Scientist: A lone phenylalanine, sitting in a loop, stands out at this site on a YolD-like family protein from Staphylococcus. Our binder is an antibody Fv.

The target sequence is MKQFEANQHKIDRPDLSEDQIIEINHMLHFKISKNENAKISYWRSGYIHTIEGYITSINTFNNELTISNERQSDRLTIGLNELYAVE

The starting design is VH: QVQLVESGGGVVQPGRSLRLSCAASGFTVSKFDMHWVRQAPGKGLEWVAVMSLIGGSTDYVDSVKGRFTISRDNSKNTLYLQMNRLRAEDTAVYYCARIESLMGFLLSGSDEAKKDVWGQGTTVTVSS VL: DIQMTQSPSSLSASVGDRVTITCRASQGIVELLGWYQQKPGKAPKRLIYAANELDSGVPSRFSGSGSGTEFTLTISSVQPEDFVTYYCLQYLDERVTFGGGTKVEIK

In silico complex, binder last:
Amino acid sequence: MKQFEANQHKIDRPDLSEDQIIEINHMLHFKISKNENAKISYWRSGYIHTIEGYITSINTFNNELTISNERQSDRLTIGLNELYAVE
Amino acid sequence: QVQLVESGGGVVQPGRSLRLSCAASGFTVSKFDMHWVRQAPGKGLEWVAVMSLIGGSTDYVDSVKGRFTISRDNSKNTLYLQMNRLRAEDTAVYYCARIESLMGFLLSGSDEAKKDVWGQGTTVTVSS
Amino acid sequence: DIQMTQSPSSLSASVGDRVTITCRASQGIVELLGWYQQKPGKAPKRLIYAANELDSGVPSRFSGSGSGTEFTLTISSVQPEDFVTYYCLQYLDERVTFGGGTKVEIK
């Protein structure tokens, strides 16, 4: 079992610095335009989670990002305000 | 009510300079990516320049780099385009625009970032 | 820079016709595409954002579809005021890029 949460205790939603937001924006542009696999860290329910996949949607109407695995069997919707990092 | 009003267009000779102004009301220009877009007579829309909401960084279409400078005066809530060494191909209607940006959503998560705002345009004619 | 290839450059239609305009992006842009209408002597007016979301006050005869690299604007029943020029715009990048435009002319 290799899925550990980044923090073993519940945390409040992190406040991201402007530099962190600039980096997230840059990485989103890069991963979308290059159609590359992305590793997204996001805060939900007290924990930092990670997921890998392709960014298939950014819905600015709903403030949501959708990431899919290659199999297309799983889609995860992440609020833009839940983003912690994009690698 | 959000509004953008351009001014400063005119007829100038090649090699001269002109400064365009874009007065904003109903929102604070420094909180949004602000753009200049131009349209030559009978032609399509061409993006010219952006001033980013983060740090005031700027970028330009290659044909105007080194000649045009986008800037803003936050105390007047006004965007500017300084155009130097004007050429005949710079002849166009110039619009200032607030265009939706992903950065704006990442910072605020707000419906305000969705709104699209354009001025009426100001005409620049560069001719002998 | 992300290139937007818009087609056709012009078309002729009669009132009531269905009109379809397409844009292709040189790279994936997910849904960060807008459709603009421009009447002669006026600033562009956004009709659609996020590829398929109608802007406020835009008639329901306008619709958008597509994601990734291929996008379509459809006018289901063209009205007299629709015989104007249309542009797509990608806004994934702050260096936003317009398509070449499509002039819709009355037949």
């Amino acid at each position: 079992m290799k899925q550990f949460e980044a923090n073993q205790h519940k945390i409040d939603r992190p406040d991201l610095s402007e530099d962190q937001i600039i980096e997230i924006n840059h990485m989103l542009h890069f991963k979308i335009s290059k159609n590359e696999n992305a590793k997204i860290s996001y805060w939900r329910s007290g924990y930092i989670h990670t997921i890998e996949g392709y960014i298939t949607s950014i819905n600015t109407f709903n403030n949501e990002l959708t990431i899919s695995n290659e199999r297309q069997s799983d889609r995860l919707t992440i609020g833009l305000n839940e983003l912690y990092a994009v690698e | 009510q959000v509004q953008l009003v351009e001014s400063g267009g005119g007829v100038v000779q090649p090699g001269r300079s002109l400064r365009l102004s874009c007065a904003a009301s109903g929102f604070t220009v420094s909180k949004f990516d602000m753009h200049w877009v131009r349209q030559a007579p009978g032609k399509g829309l061409e993006w010219v320049a952006v001033m980013s909401l983060i740090g005031g960084s700027t970028d330009y279409v290659d044909s105007v780099k080194g000649r045009f400078t986008i800037s803003r005066d936050n105390s007047k809530n006004t965007l500017y385009l300084q155009m130097n060494r004007l050429r005949a191909e710079d002849t166009a209607v110039y619009y200032c625009a607030r265009i939706e940006s992903l950065m704006g959503f990442l910072l605020s998560g707000s419906d305000e970032a969705k709104k699209d705002v354009w001025g009426q345009g100001t005409t620049v004619t560069v001719s002998s | 820079d992300i290139q937007m290839t818009q087609s056709p450059s012009s078309l002729s239609a009669s009132v009531g016709d269905r009109v379809t305009i397409t844009c292709r992006a040189s790279q994936g842009i997910v849904e960060l595409l807008g459709w603009y209408q421009q009447k002669p002597g006026k600033a562009p007016k956004r009709l659609i954002y996020a590829a398929n979301e109608l802007d406020s006050g835009v008639p329901s005869r306008f619709s958008g579809s597509g994601s990734g690299t291929e996008f379509t604007l459809t006018i289901s029943s063209v009205q007299p005021e629709d015989f104007v020029t249309y542009y797509c715009l990608q806004y994934l990048d702050e260096r936003v890029t317009f398509g070449g435009g499509t002039k819709v002319e009355i037949k």

How should I read the results?

Colleague: Structures and outcomes are all computed, not measured: each change in binding reflects how a predictive model rates that variant's interface. Numbering is sequential along each chain. H: and L: mark the antibody's heavy and light chains, and unprefixed residues are the target's, like that phenylalanine, F61. Each step makes a substitution in the template, the best design so far, and is compared with it.

Scientist: What does E to Q at position L:53, in CDR-L2, do?

Colleague: It is predicted to be neutral, so the template stays. Glutamine rests against F61 as glutamate does, suggesting that this contact needs no negative charge.

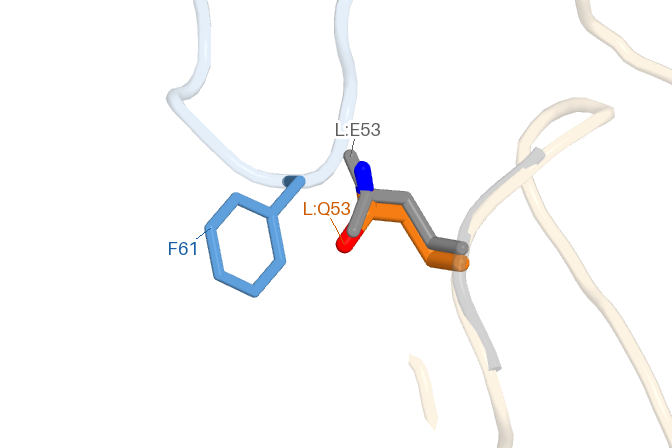
E to Q at position L:53 beside F61, with the old side chain gray, the new one orange and target residues blue. The close-ups each come from a single predicted structure, whose polar contacts are dashed; the text goes by what most predictions agree on, which may be fewer bonds.

Scientist: And L to H at position H:102, in CDR-H3?

Colleague: That is predicted to be strongly deleterious. Leucine lies against L28 in a helix and I58 in a strand. Histidine trades those contacts for a hydrogen bond to N25, apparently poor compensation for leaving hydrophobic surface uncovered.

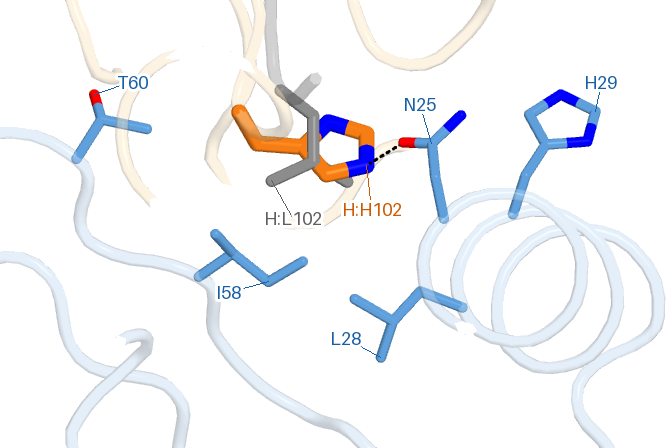
L to H at position H:102, with N25, L28 and I58.

Scientist: How about Y to H at position L:49, in the framework?

Colleague: The prediction is neutral. Tyrosine touches F61, while histidine has no lasting contact with the target. Elsewhere, H:I54 reaches E18. The tyrosine's contact seems dispensable.

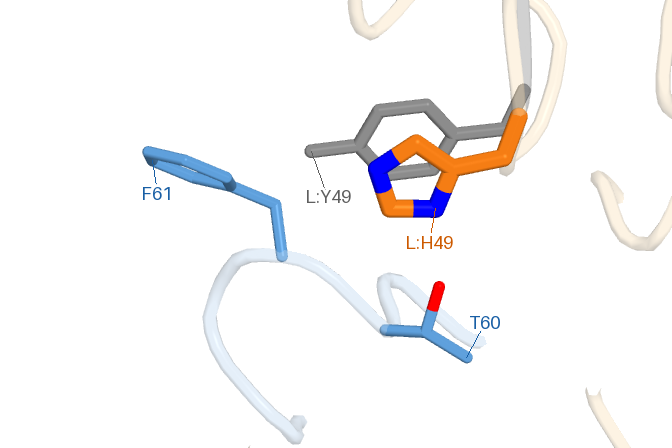
Y to H at position L:49, near T60 and F61.

Scientist: What about E to L at position L:53?

Colleague: It too is predicted to be neutral. Leucine keeps the F61 contact, though L:Y49 loses its own. A hydrophobic neighbor might suit a phenyl ring, but no net advantage appears.

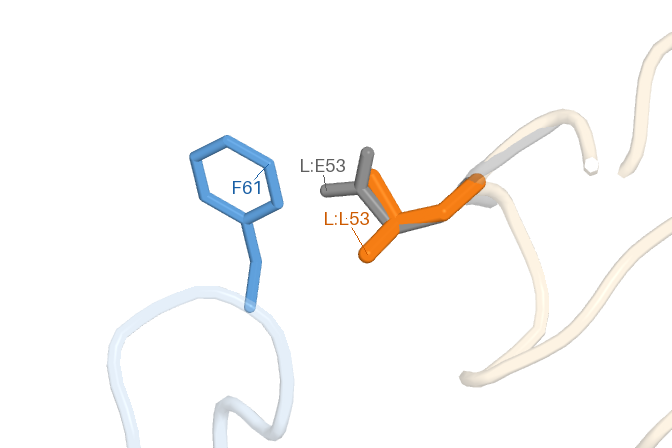
E to L at position L:53, beside F61.

Scientist: Suppose we take V to I at position L:30, in CDR-L1.

Colleague: That is predicted to be deleterious. Both residues nestle against I32, S57 and I58, but L:Q27 loses touch with S33 and L:E31 gains contacts with I58 and N59. The extra methyl group may disturb an already snug fit.

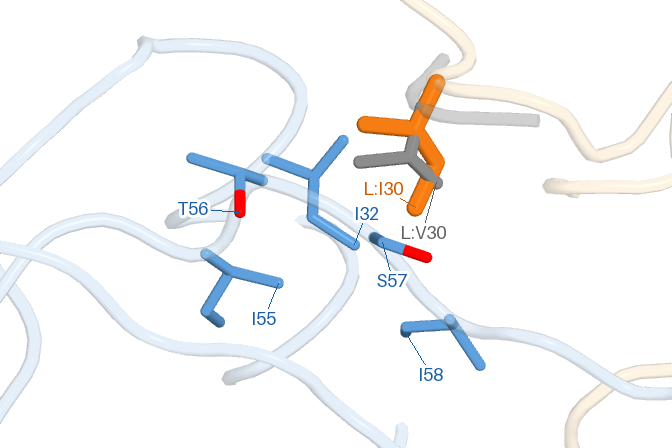
V to I at position L:30, with I32, S57 and I58.

Scientist: How does L to Y at position H:102 fare?

Colleague: The model predicts a deleterious effect. Tyrosine preserves the L28 and I58 contacts and adds hydrogen bonds to N25 and H29. However, H:M103 loses I22, H:F105 loses T60 and H:L106 loses N25, so the ring may unsettle its own loop.

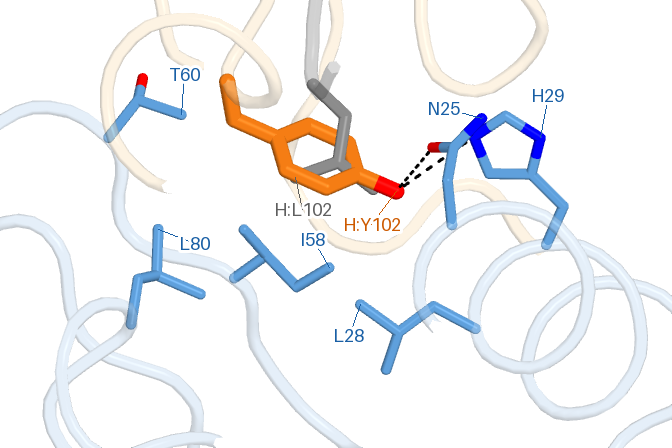
L to Y at position H:102, with N25, L28, H29 and I58.

Scientist: And D to N at position L:93, in CDR-L3?

Colleague: Neutral, by the prediction. Aspartate only grazes H29, whereas asparagine settles against it. Neither the closer contact nor removing the charge seems to matter.

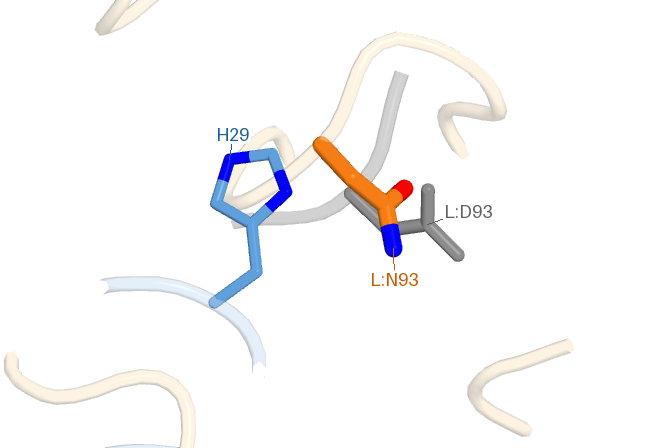
D to N at position L:93, beside H29.

Scientist: What happens with L to D at position H:107, in CDR-H3?

Colleague: It is predicted to be deleterious. Leucine covers the helical I21, which aspartate hardly reaches. The antibody shifts on the target, losing the H:E100 hydrogen bond to T60 and the H:L102 contact with I58. A short, charged side chain is probably a poor partner for isoleucine.

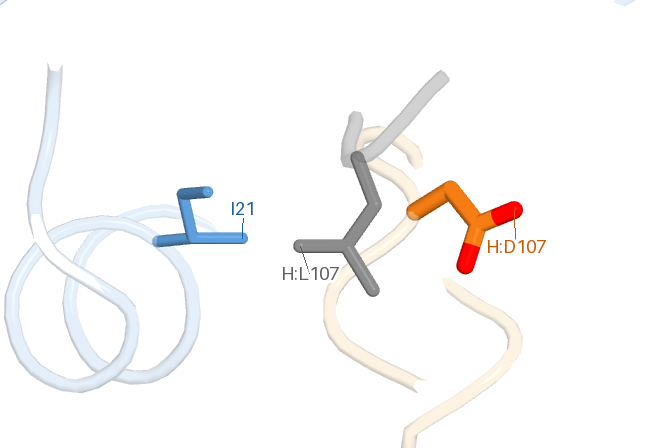
L to D at position H:107, beside I21.

Scientist: What of Y to G at position L:49?

Colleague: Removing that side chain is predicted to be neutral. Its F61 contact disappears, as does the hydrogen bond from H:K114 to the F61 backbone. As with histidine, the interface appears to manage without the tyrosine.

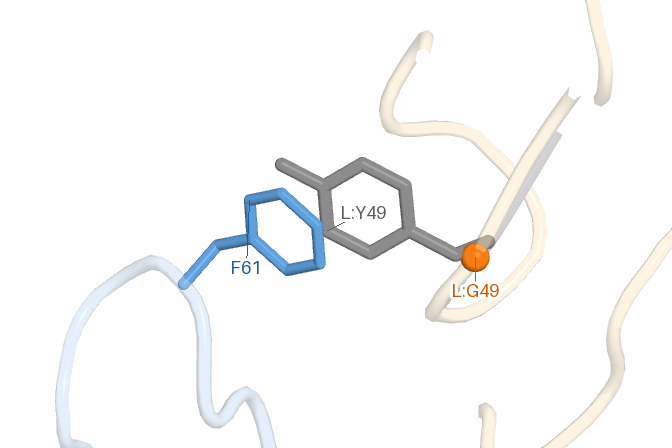
Y to G at position L:49, near F61.

Scientist: And E to W at position L:53?

Colleague: This substitution is predicted to be deleterious. Tryptophan still meets F61, and the contacts offer no clear explanation. Since glutamine and leucine are tolerated, bulk may be the problem.

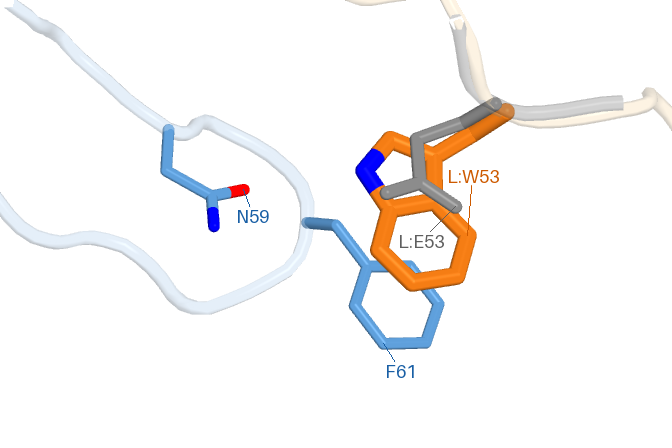
E to W at position L:53, with N59 and F61.

Scientist: Where does L to F at position H:102 lead?

Colleague: To a deleterious result, the model predicts. Phenylalanine holds L28 and I58 and adds L80, but H:M103 loses I22, as it does with tyrosine. Hydrophobicity alone seems insufficient, and leucine's size and shape probably matter.

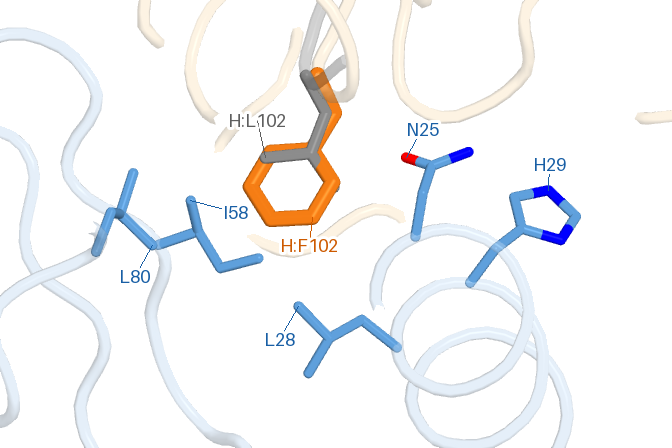
L to F at position H:102, with L28, I58 and L80.

Scientist: What about N to D at position L:52, in CDR-L2?

Colleague: It is predicted to be neutral. Neither residue makes stable contact with the target, so the added charge presumably has little to act on. The template is still the starting design.

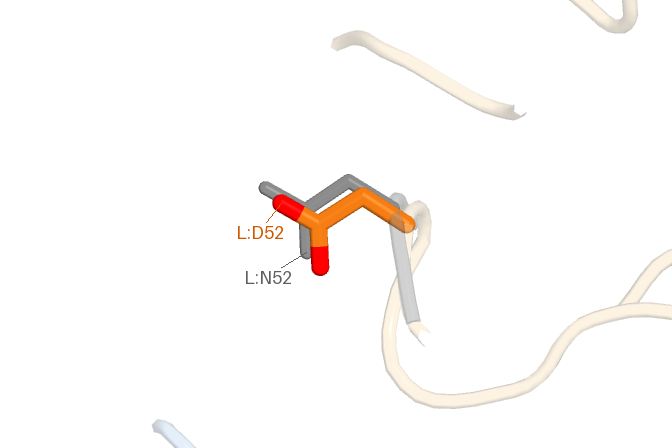
N to D at position L:52, with no target residue near enough to draw.

Scientist: And G to R at position H:55, in CDR-H2?

Colleague: That is predicted to be beneficial, and it enters the template. Glycine makes no lasting contact, whereas arginine forms salt bridges with E18 and D19. Its long, positive side chain likely suits this acidic stretch of helix, although contacts also rearrange around H:F105 and H:K114.

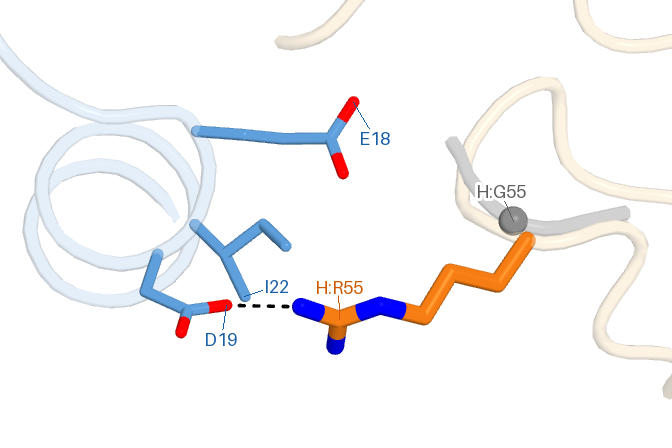
G to R at position H:55, with E18, D19 and I22.

Scientist: On that template, what does L to P at position H:102 do?

Colleague: The predicted effect is strongly deleterious. Leucine's contact with I58 goes, and proline merely brushes T60 and L80. H:M103 also loses I21 and I22, and H:R55 lets go of D19. Proline has less reach and constrains the backbone, which may distort the loop.

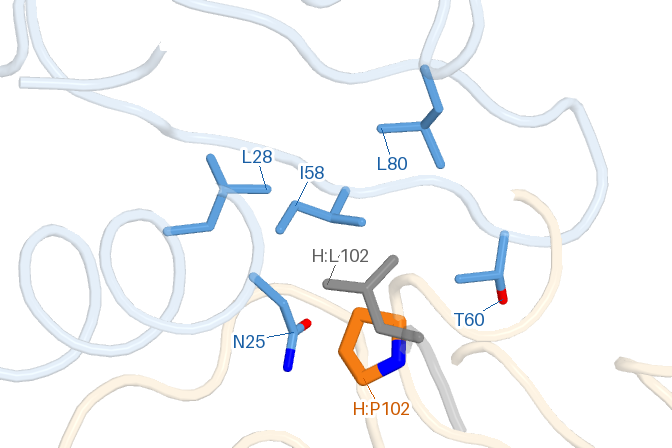
L to P at position H:102, with L28, I58, T60 and L80.

Scientist: How about G to L at position L:28, in CDR-L1?

Colleague: The model predicts it to be neutral. Glycine skims I32 and S33, while leucine leans on N35. That polar neighbor probably offers a hydrophobic side chain little reward.

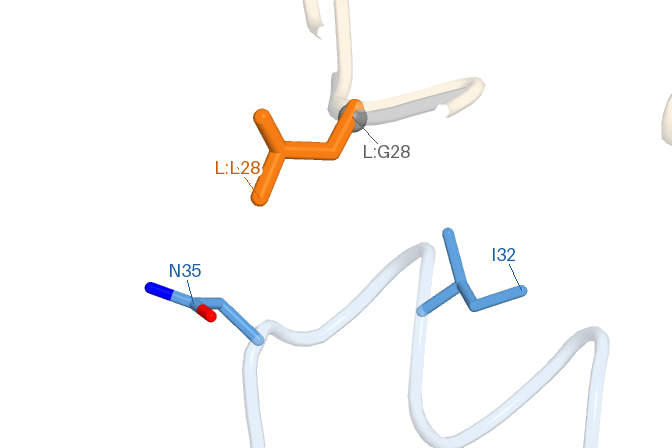
G to L at position L:28, with I32 and N35.

Scientist: What about L to D at position H:107, now with H:R55 present?

Colleague: Here it is predicted to be strongly deleterious. Again the I21 contact all but vanishes and the antibody shifts, and this time the H:R55 salt bridge to D19 breaks too. The arginine apparently cannot make up for losing this leucine.

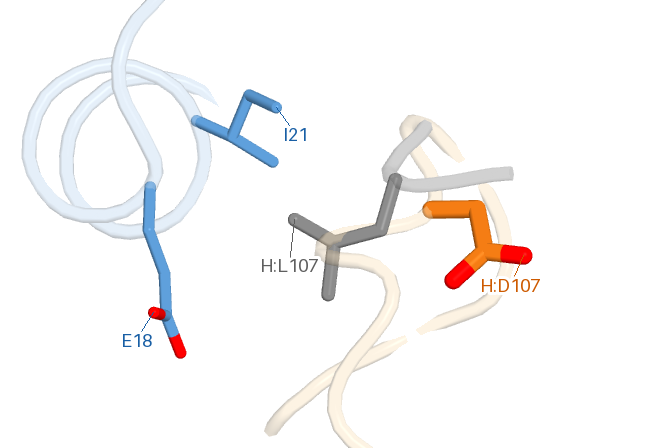
L to D at position H:107, with E18 and I21.

Scientist: And M to Q at position H:103, in CDR-H3?

Colleague: That step is predicted to be neutral, so methionine stays. It spans I21, I22 and N25, while glutamine keeps only N25. H:I54 picks up I21 and L:E94 hydrogen-bonds to N25, which may offset the loss.

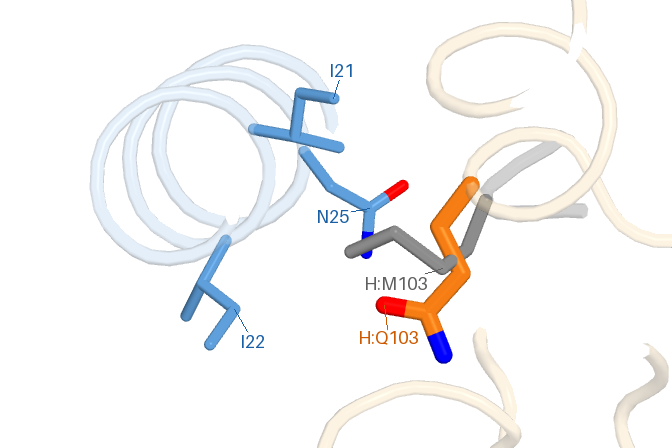
M to Q at position H:103, with I21, I22 and N25.

Scientist: What does M to L at position H:103 give?

Colleague: It is predicted to be strongly beneficial and joins the template. Leucine also keeps only N25, so its own contacts don't explain the gain. Nearby, H:L102 regains L28, H:F105 regains T60 and H:L106 meets I24, though H:E100 loses its hydrogen bond to T60. Perhaps a compact, branched, nonpolar residue seats the loop better than methionine or glutamine.

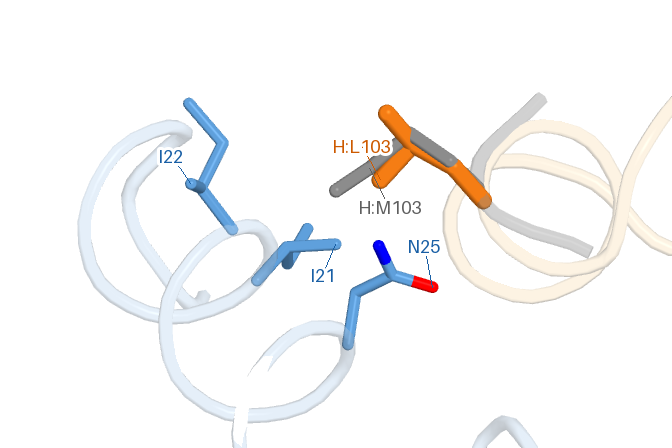
M to L at position H:103, with I21, I22 and N25.

Scientist: Which design comes out best overall?

Colleague: The one carrying G to R at position H:55 and M to L at position H:103. It is predicted to bind far better than the starting design, with a confidently modelled interface in which H:R55 pairs with D19.

Its sequence is VH: QVQLVESGGGVVQPGRSLRLSCAASGFTVSKFDMHWVRQAPGKGLEWVAVMSLIRGSTDYVDSVKGRFTISRDNSKNTLYLQMNRLRAEDTAVYYCARIESLLGFLLSGSDEAKKDVWGQGTTVTVSS VL: DIQMTQSPSSLSASVGDRVTITCRASQGIVELLGWYQQKPGKAPKRLIYAANELDSGVPSRFSGSGSGTEFTLTISSVQPEDFVTYYCLQYLDERVTFGGGTKVEIK

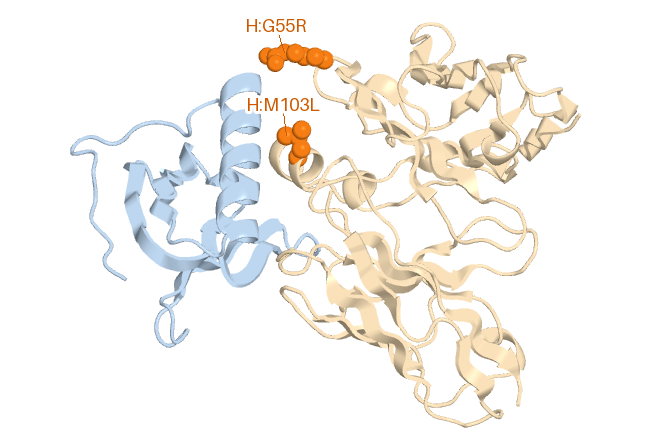
The final complex, with the target pale blue, the binder pale orange and side chains that differ from the start as orange spheres.

Scientist: So what does this target want from a binder?

Colleague: The predictions favor aliphatic side chains over its hydrophobic surface: leucine at H:102 against L28 and I58, at H:107 against I21, and at H:103 beside N25. They also favor arginine at H:55 facing the acidic E18 and D19, and valine over isoleucine at L:30. H:L106, L:E31 and L:L92 contribute modelled contacts too, but their importance is untested.

They disfavor rings at H:102, whether aromatic or proline, aspartate at H:107 and tryptophan at L:53. Otherwise the positions around F61 appear tolerant, and the substitutions tried at L:28, L:52 and L:93 change little. Above all, the predictions favor preserving the close fit of the CDR-H3 leucines and adding positive charge where it can reach an acidic partner.